User: Which surface of the target does this 67-residue minibinder cover? The target is a lysozyme inhibitor LprI-like N-terminal domain-containing protein from Sphingomonas.

Target: MRRVILIAGALSAAPAAAQSASDYRAADTQLNAAYRTVMARMQQIDRGTKPSDLPAPERSGPTYAQALLASQRAWLAYRDANCRAFSYEYRGGSAQGLSNRVCLTRVTRARTAELRQMQSIFAPK

Starting binder: SSEEKLKKMSTEELEELLKKLIKGDPVSKGFVNYLAKLFPDYFIDEDTPGSYREMFISEIREILSKR

This is the structural model for those sequences.
């Protein structure tokens, strides 16, 4: 029976730049999955919402899907501006790109948690 | 703004952009550069194009639904 010895050093051998890119891609994947799930639910609610279900001021307002879209648009602009500001600790230096990507990952994970909270709030029942 | 730019695009241009976004190639250098030029309001590079992909898909579909 052949066994492969798992070398603990292999998990820590990745360069910081490659690991930060991998971490961001994983965070981005989770964000996109959460966003798609909430968007699908918002669209479902919209299909079940008649104009007569809403008071007159709300009939001209954004739909559930449009409100989520506006929220995501604002969040993307916020994330990029915020993380640029954080990266200015190393402005013009070799660490600026890594600093920015670490911030992007942190803020993206926080947004995913918010989207999962929305998913729970708007869940059927 | 990116929203104003998308609204000015023709239906054919929006449908073509939507097909490119749905193909799910967010790490293609050509596509990243295209998005960065199209939407200078956002910091789009090799590390972030996926985040914008799903948002723009949603936005383009919303615009097309009103045409």
């Amino acid at each position: 029976m052949r066994r492969v010895i798992l070398i603990a050093g292999a998990l820590s051998a990745a360069p910081a730049a490659a690991q930060s890119a991998s971490d961001y891609r994983a965070a981005d994947t989770q964000l996109n999955a959460a966003y798609r799930t909430v968007m699908a639910r918002m669209q479902q609610i919209d299909r079940g919402t008649k104009p007569s279900d809403l008071p007159a001021p709300e009939r001209s307002g954004p739909t559930y899907a449009q409100a989520l879209l506006a929220s995501q648009r604002a969040w993307l602009a916020y994330r990029d501006a915020n993380c640029r500001a954080f990266s200015y600790e190393y402005r013009g230096g070799s660490a600026q790109g890594l600093s920015n990507r670490v911030c992007l990952t942190r803020v993206t994970r926080a947004r995913t948690a918010e989207l999962r909270q929305m998913q729970s709030i708007f869940a059927p029942k | 703004s990116s929203e104003e730019k998308l609204k000015k695009m023709s239906t054919e241009e929006l449908e073509e952009l939507l097909k490119k976004l749905i193909k799910g190639d967010p790490v293609s250098k050509g596509f990243v550069n295209y998005l960065a030029k199209l939407f200078p309001d956002y910091f789009i590079d090799e590390d972030t194009p996926g985040s914008y992909r799903e948002m723009f898909i949603s936005e383009i579909r919303e615009i097309l639904s009103k045409r």

Model: It covers a helical face where the target's Tyr35, Met39, Leu69 and Leu76 lie among charged residues, including Asp28, Arg36, Arg73 and Asp80. The binder mainly uses its fourth helix, which begins around position 48, and the preceding loop. All structures and outcomes here come from computation, not from an assay.

User: Assess whether editing the binder's valine 27 and phenylalanine 43 to asparagine damages binding.

Model: Both sit in loops: Val27 grazes the target's Arg25, while Phe43 rests on its Asp80 and makes a backbone hydrogen bond there. Predicted binding improves, so both edits stay. The asparagines touch the target only lightly, but binder Glu3 and Thr48 gain packing on target Arg73 and Arg79, suggesting an indirect benefit.

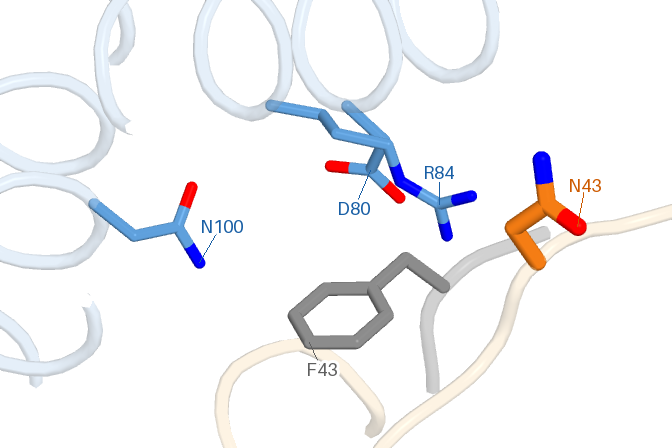
Phenylalanine 43 to asparagine, with the old side chain gray, the new one orange, and target Asp80, Arg84 and Asn100 blue. The close-ups each come from a single predicted structure, whose polar contacts are dashed; the discussion ignores those that don't recur across predictions.

User: Could arginine 53 to glutamine, serine 65 to lysine and lysine 66 to serine cost the binder some grip?

Model: Of these fourth-helix residues, only Lys66 brushes the target, at Thr63 and Gln66. No, the modelled grip tightens, and all three edits carry forward. Now only Lys65 reaches across, skimming target Gln43, which hardly explains the gain.

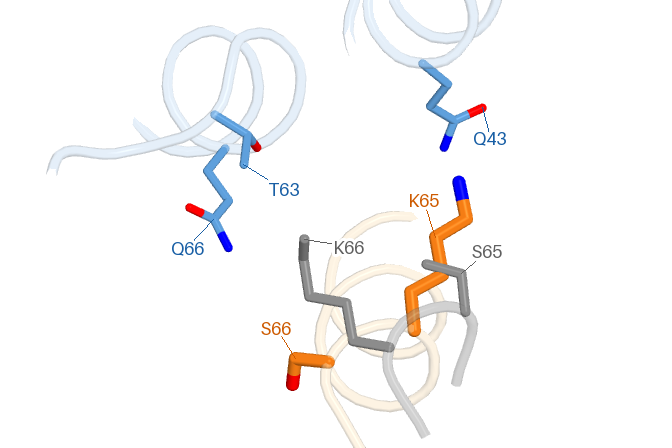
Serine 65 to lysine and lysine 66 to serine, with target Gln43, Thr63 and Gln66.

User: Say we engineer methionine 55 to threonine and glutamate 62 to phenylalanine. Gain, loss, or no real change?

Model: Met55 lies against target Leu69, Gln72 and Leu76; Glu62 hydrogen-bonds to target Gln43 and touches Ala65, near the like-charged Asp46. A predicted loss. Thr55 meets target Arg73 and Leu76, and Phe62 meets Met39, Ala65 and Leu69. The ring may not repay the loss of methionine's reach and glutamate's hydrogen bond.

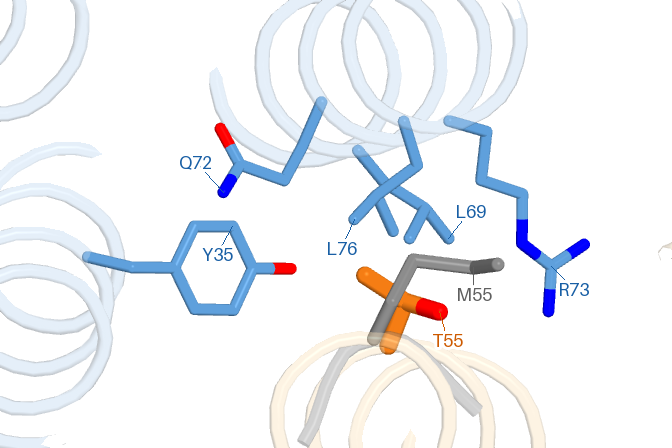
Methionine 55 to threonine, with target Leu69, Gln72, Arg73 and Leu76.

User: Can a variant with serine 58 to glutamate and glutamate 62 to phenylalanine out-bind the best design so far?

Model: Ser58 hydrogen-bonds to target Tyr35 and nestles against it and Met39, while Glu62 bonds to target Gln43. No, it is predicted to fall far short. Glu58 still touches Tyr35, and Phe62 meets target Ala65 and Gln66, but both hydrogen bonds disappear, a plausible cause.

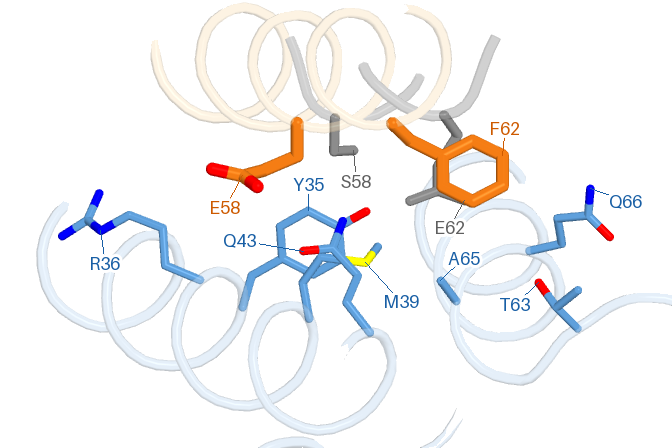
Serine 58 to glutamate and glutamate 62 to phenylalanine, with target Tyr35, Met39, Gln43 and Ala65.

User: Assess whether aspartate 47 to tyrosine, serine 51 to asparagine and tyrosine 52 to methionine damage binding.

Model: Loop residue Asp47 forms a salt bridge with target Arg101. Ser51 hydrogen-bonds to target Asp28 and Arg79, and Tyr52 to target Asp80. Computed binding suffers greatly. Tyr47 bonds to target Tyr24 and Arg101, Asn51 shifts to target Leu31 and Asn32, and Met52 keeps only target Leu76. Losing the central hydrogen bonds probably outweighs the additions.

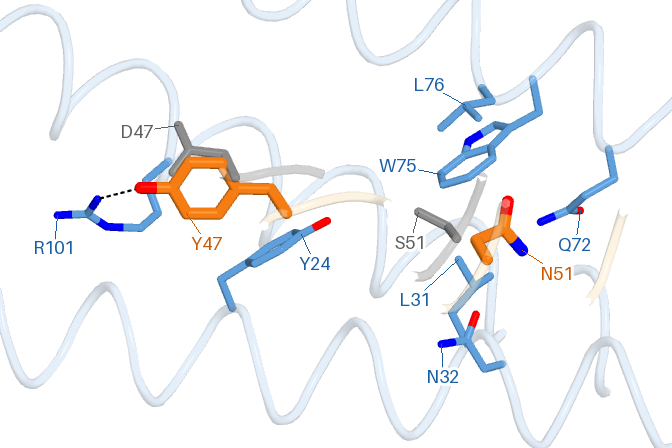
Serine 51 to asparagine and aspartate 47 to tyrosine, with target Tyr24, Leu31, Asn32 and Arg101.

User: Could glycine 50 to aspartate, tyrosine 52 to lysine and lysine 65 to glutamate weaken the grip?

Model: Gly50 skims target Asp28 and Asn32, Tyr52 covers target Leu76 and Asp80, and Lys65 grazes target Gln43. Yes, the predicted grip loosens sharply. Lys52 pairs with Asp80 but approaches the target's positive Arg79, Asp50 sits beside its negative Asp28, and Glu65 loses touch. Repulsion between like charges may contribute.

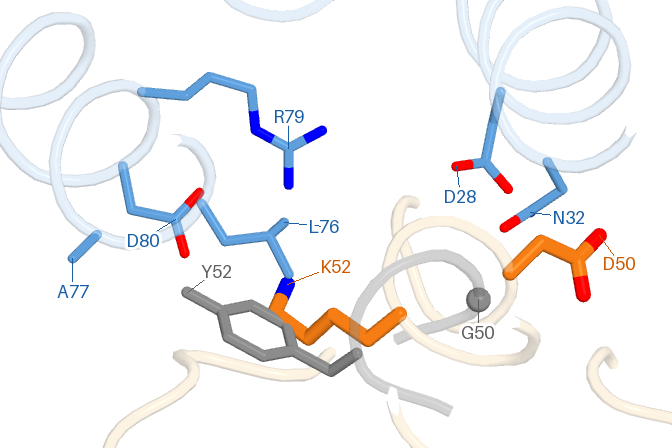
Tyrosine 52 to lysine and glycine 50 to aspartate, with target Asp28, Asn32, Arg79 and Asp80.

User: Say we combine glutamate 54 to aspartate with lysine 65 to glutamate. Gain, loss, or neither?

Model: Glu54 leans on target Asn32 and forms a salt bridge with Arg36; Lys65 brushes target Gln43. A computed loss. Asp54 keeps the bridge, Glu65 has no steady partner, and binder Met55 leaves target Gln72. The shorter acid may shift how the helix sits, though either edit could be responsible.

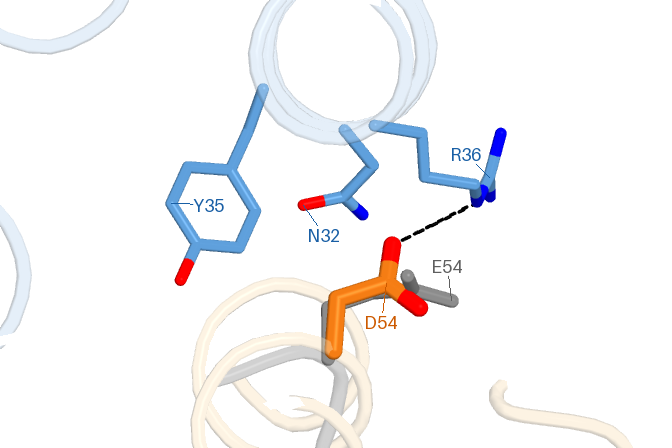
Glutamate 54 to aspartate, with target Asn32, Tyr35 and Arg36.

User: Can methionine 55 to arginine with lysine 65 to arginine beat the best design so far?

Model: Met55 covers the target's Leu69, Gln72 and Leu76, while Lys65 just reaches its Gln43. No, predicted binding falls far short. The variant has no reliable placement, so its contacts are unknown. A charge at 55 would probably suit that leucine patch poorly.

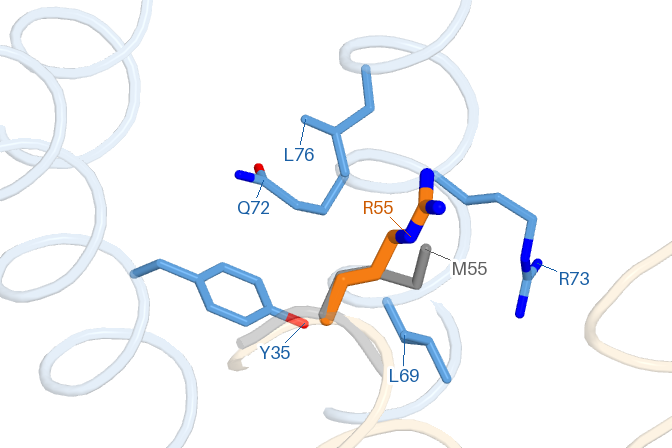
Methionine 55 to arginine, laid onto the earlier design's pose, with target Leu69, Gln72 and Leu76.

User: Assess whether serine 51 to tyrosine, glutamate 59 to serine and glutamate 62 to leucine harm binding.

Model: Ser51 bonds to target Asp28 and Arg79, Glu59 pairs with target Arg73, and Glu62 bonds to target Gln43. Modelled binding suffers badly, and no dependable arrangement emerges. Tyrosine may be too large for serine's site, but two other polar partnerships are removed as well.

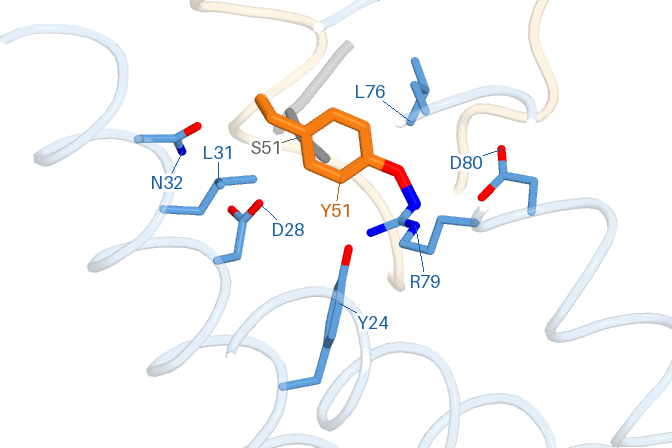
Serine 51 to tyrosine, with target Tyr24, Asp28 and Arg79.

User: Could asparagine 43 to arginine and glutamate 54 to tryptophan cost some grip?

Model: Asn43 grazes target Arg84, and Glu54 bridges to target Arg36. No, the predicted grip tightens, and both edits are kept. Trp54 lies against target Asn32 and Arg36, while Arg43 sits near the like-charged Arg84. New backbone hydrogen bonds, from binder Asp47 and Gly50 to target Tyr24 and Asn32, may offset the lost bridge.

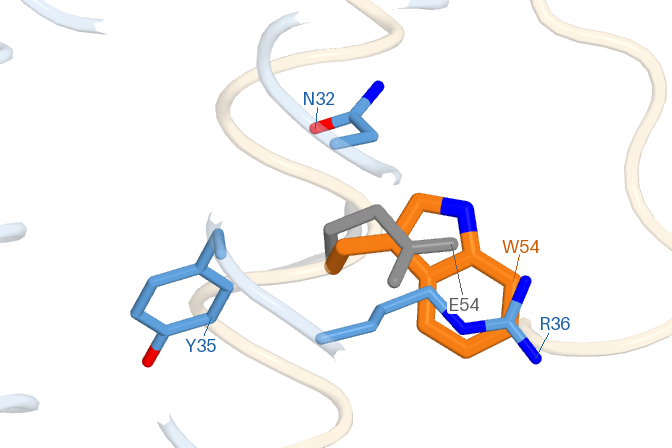
Glutamate 54 to tryptophan, with target Asn32, Tyr35 and Arg36.

User: Suppose we introduce glutamate 3 to methionine and serine 51 to arginine. Gain, loss, or no real change?

Model: Glu3, in the first helix, pairs with target Arg73; Ser51 bonds to target Tyr24, Asp28 and Arg79. A large predicted loss, with no trustworthy docking position. Arginine plausibly overfills serine's site, although the edits cannot be separated.

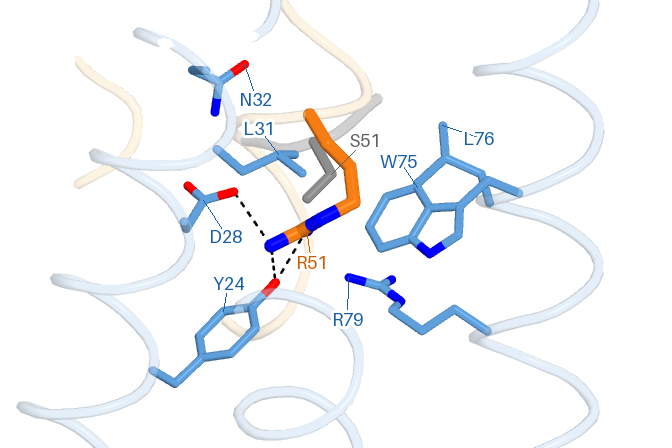
Serine 51 to arginine, with target Tyr24, Asp28 and Arg79.

User: Can arginine 43 to asparagine, proline 49 to serine and tryptophan 54 to glutamate out-bind the best design so far?

Model: Arg43 neighbours target Arg84, Pro49 has no steady partner, and Trp54 covers target Asn32 and Arg36. Yes, by prediction, and this variant carries forward. Glu54 regains its salt bridge and touches target Tyr35. Since two edits are reversions, Ser49 alone separates this design from the earlier best with Asn43 and Glu54. It makes no steady target contact, so it may help by changing how the fourth helix begins.

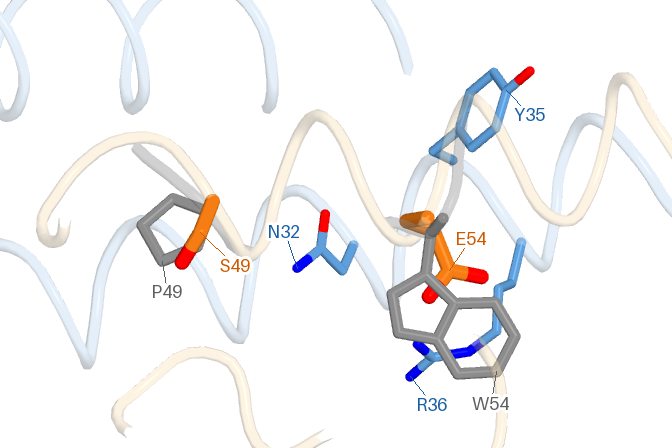
Tryptophan 54 to glutamate and proline 49 to serine, with target Asn32, Tyr35 and Arg36.

User: Assess whether tyrosine 42 to glutamate and glutamate 59 to phenylalanine damage binding.

Model: Loop residue Tyr42 leans on target Arg73, while Glu59 pairs with that arginine and touches target Leu69. Predicted binding suffers. Glu42 loses contact, and Phe59 keeps both neighbours but cannot form a salt bridge. Arg73 probably benefits from having a ring and an acid in their original places.

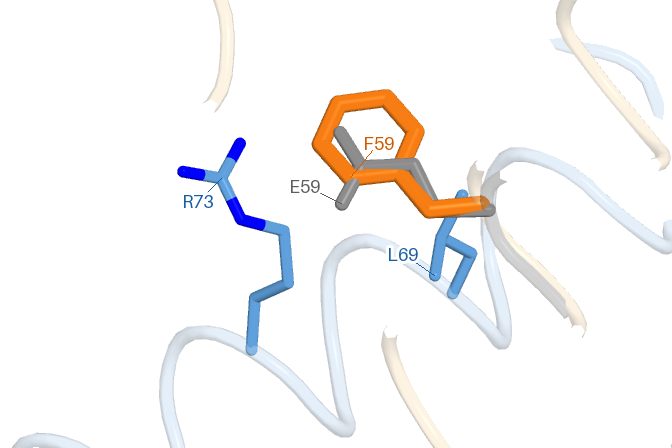
Glutamate 59 to phenylalanine, with target Leu69 and Arg73.

User: Could asparagine 43 to arginine with glutamate 54 to aspartate loosen the grip?

Model: Asn43 skims target Asp80 and Arg84; Glu54 spans target Asn32, Tyr35 and Arg36. Yes, the computed grip loosens greatly. Arg43 bonds to Asp80's backbone but presses against positive Arg84, and Asp54 keeps the salt bridge without touching Tyr35. Arg43 also appears in an earlier improvement, so suspicion leans toward the shorter acid, without proof.

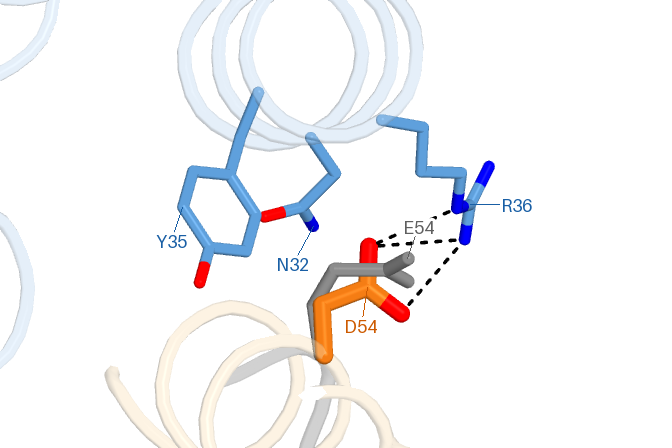
Glutamate 54 to aspartate, beside target Asn32, Tyr35 and Arg36.

User: Say we change glutamate 3 to leucine and aspartate 47 to threonine. Gain, loss, or neither?

Model: These acids form salt bridges with target Arg73 and Arg101, respectively. A modelled loss. Leu3 still touches Arg73, and Thr47 retains target Tyr24 and Leu104, but both bridges vanish and binder Met55 loses some packing. Shape alone seems insufficient beside these arginines.

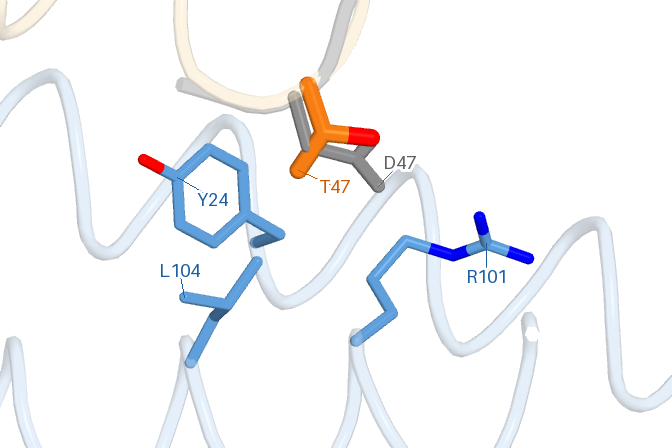
Aspartate 47 to threonine, with target Tyr24, Arg101 and Leu104.

User: Can glycine 50 to isoleucine with lysine 65 to serine surpass the best design so far?

Model: Gly50 lightly meets target Asp28 and Asn32, as Lys65 does target Gln43. No, expected binding falls far short. Ile50 presses on Asp28, Ser65 loses touch, and binder Asp47, Glu54 and Met55 each shed packing. Bulk at 50 may prop the helix away.

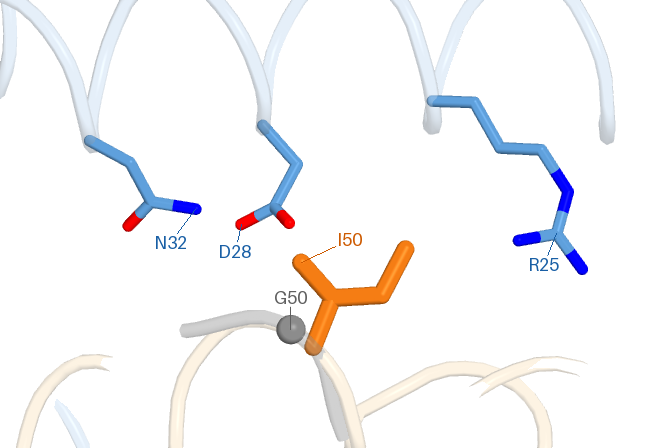
Glycine 50 to isoleucine, with target Arg25, Asp28 and Asn32.

User: Assess whether tyrosine 42 to glutamine, glutamate 54 to glycine and lysine 65 to threonine hurt binding.

Model: Tyr42 rests on target Arg73, Glu54 spans target Asn32, Tyr35 and Arg36, and Lys65 grazes target Gln43. Predicted binding suffers heavily. Gln42 merely brushes target Asp80, Gly54 skims Asn32 and Tyr35, and Thr65 has no steady partner. Lost contacts and glycine's tendency to destabilize helices could both matter.

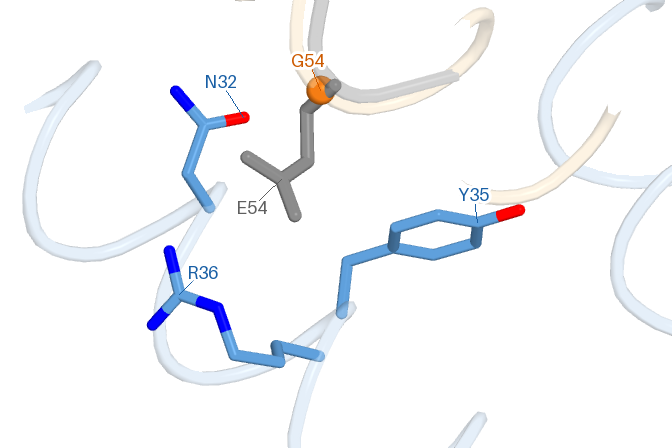
Glutamate 54 to glycine, with target Asn32, Tyr35 and Arg36.

User: Could asparagine 27 to glutamine, aspartate 47 to glutamine and tyrosine 52 to lysine cost some grip?

Model: Asn27 grazes target Arg25, Asp47 pairs with target Arg101, and Tyr52 bonds to target Asp80 and Leu76's backbone. No, the predicted grip stays about as before, and the edits are not kept. Gln27 still grazes Arg25, Gln47 hydrogen-bonds to Arg101, and Lys52 lies along Leu76 and pairs with Asp80. The replacements apparently do similar jobs.

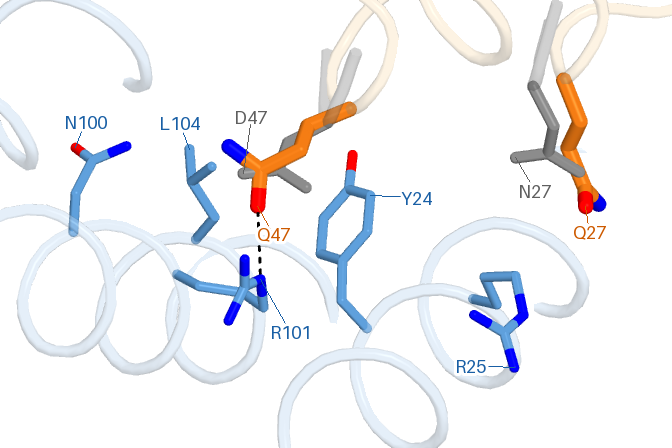
Aspartate 47 to glutamine and asparagine 27 to glutamine, with target Tyr24, Arg25, Arg101 and Leu104.

User: Say we engineer glycine 50 to alanine, glutamate 59 to tryptophan and lysine 65 to phenylalanine. Gain, loss, or no real change?

Model: Gly50 skims target Asp28 and Asn32, Glu59 bridges to target Arg73, and Lys65 brushes target Gln43. A large computed loss. Ala50 keeps glycine's light contacts, Phe65 has no steady partner, and Trp59 covers target Leu69 and Arg73. The missing salt bridge and thinner packing along the helix may explain it.

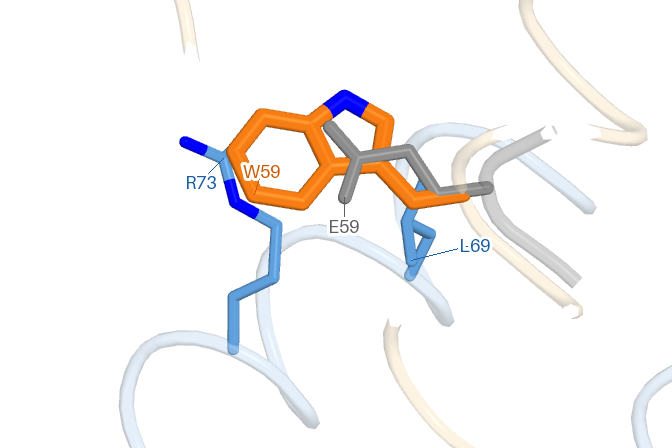
Glutamate 59 to tryptophan, with target Leu69 and Arg73.

User: Which design is best overall?

Model: It carries valine 27 to asparagine, phenylalanine 43 to asparagine, proline 49 to serine, arginine 53 to glutamine, serine 65 to lysine and lysine 66 to serine. Its predicted binding is far better than the starting design's, and its interface is confidently modelled.

Its sequence: SSEEKLKKMSTEELEELLKKLIKGDPNSKGFVNYLAKLFPDYNIDEDTSGSYQEMFISEIREILKSR

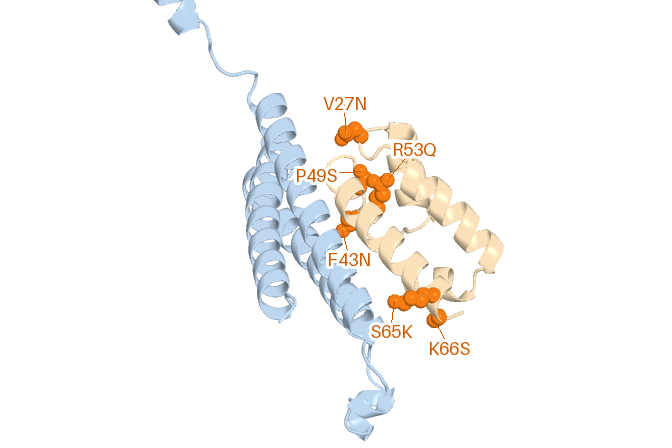
The final complex, with the target pale blue, the binder pale orange, and side chains that differ from the start as orange spheres.

User: What does this target want from a binder?

Model: The predictions favor preserving the fourth helix's contact face, since the lasting edits all lie around it. Edits come in groups, so individual preferences are inferences.

That face has small residues at binder Gly50 and Ser51, with serine bonding to target Asp28 and Arg79. Hydrophobic Met55 covers the target's leucines, while Ser58 and Glu62 hydrogen-bond to its Tyr35 and Gln43. Binder Glu3, Tyr42 and Glu59 surround target Arg73. Position 47 suits a polar partner for target Arg101, and 52 a long side chain reaching over target Leu76 to bond with Asp80. Position 54 seems to need reach toward target Arg36, from glutamate or possibly tryptophan.

The predictions disfavor variants that enlarge 50 or 51, shorten 54, shrink or charge 55, or trade the acids at 59 and 62 for hydrophobic groups. Every variant replacing binder Lys65 also fares worse, including all those editing Gly50, so the predictions favor keeping both.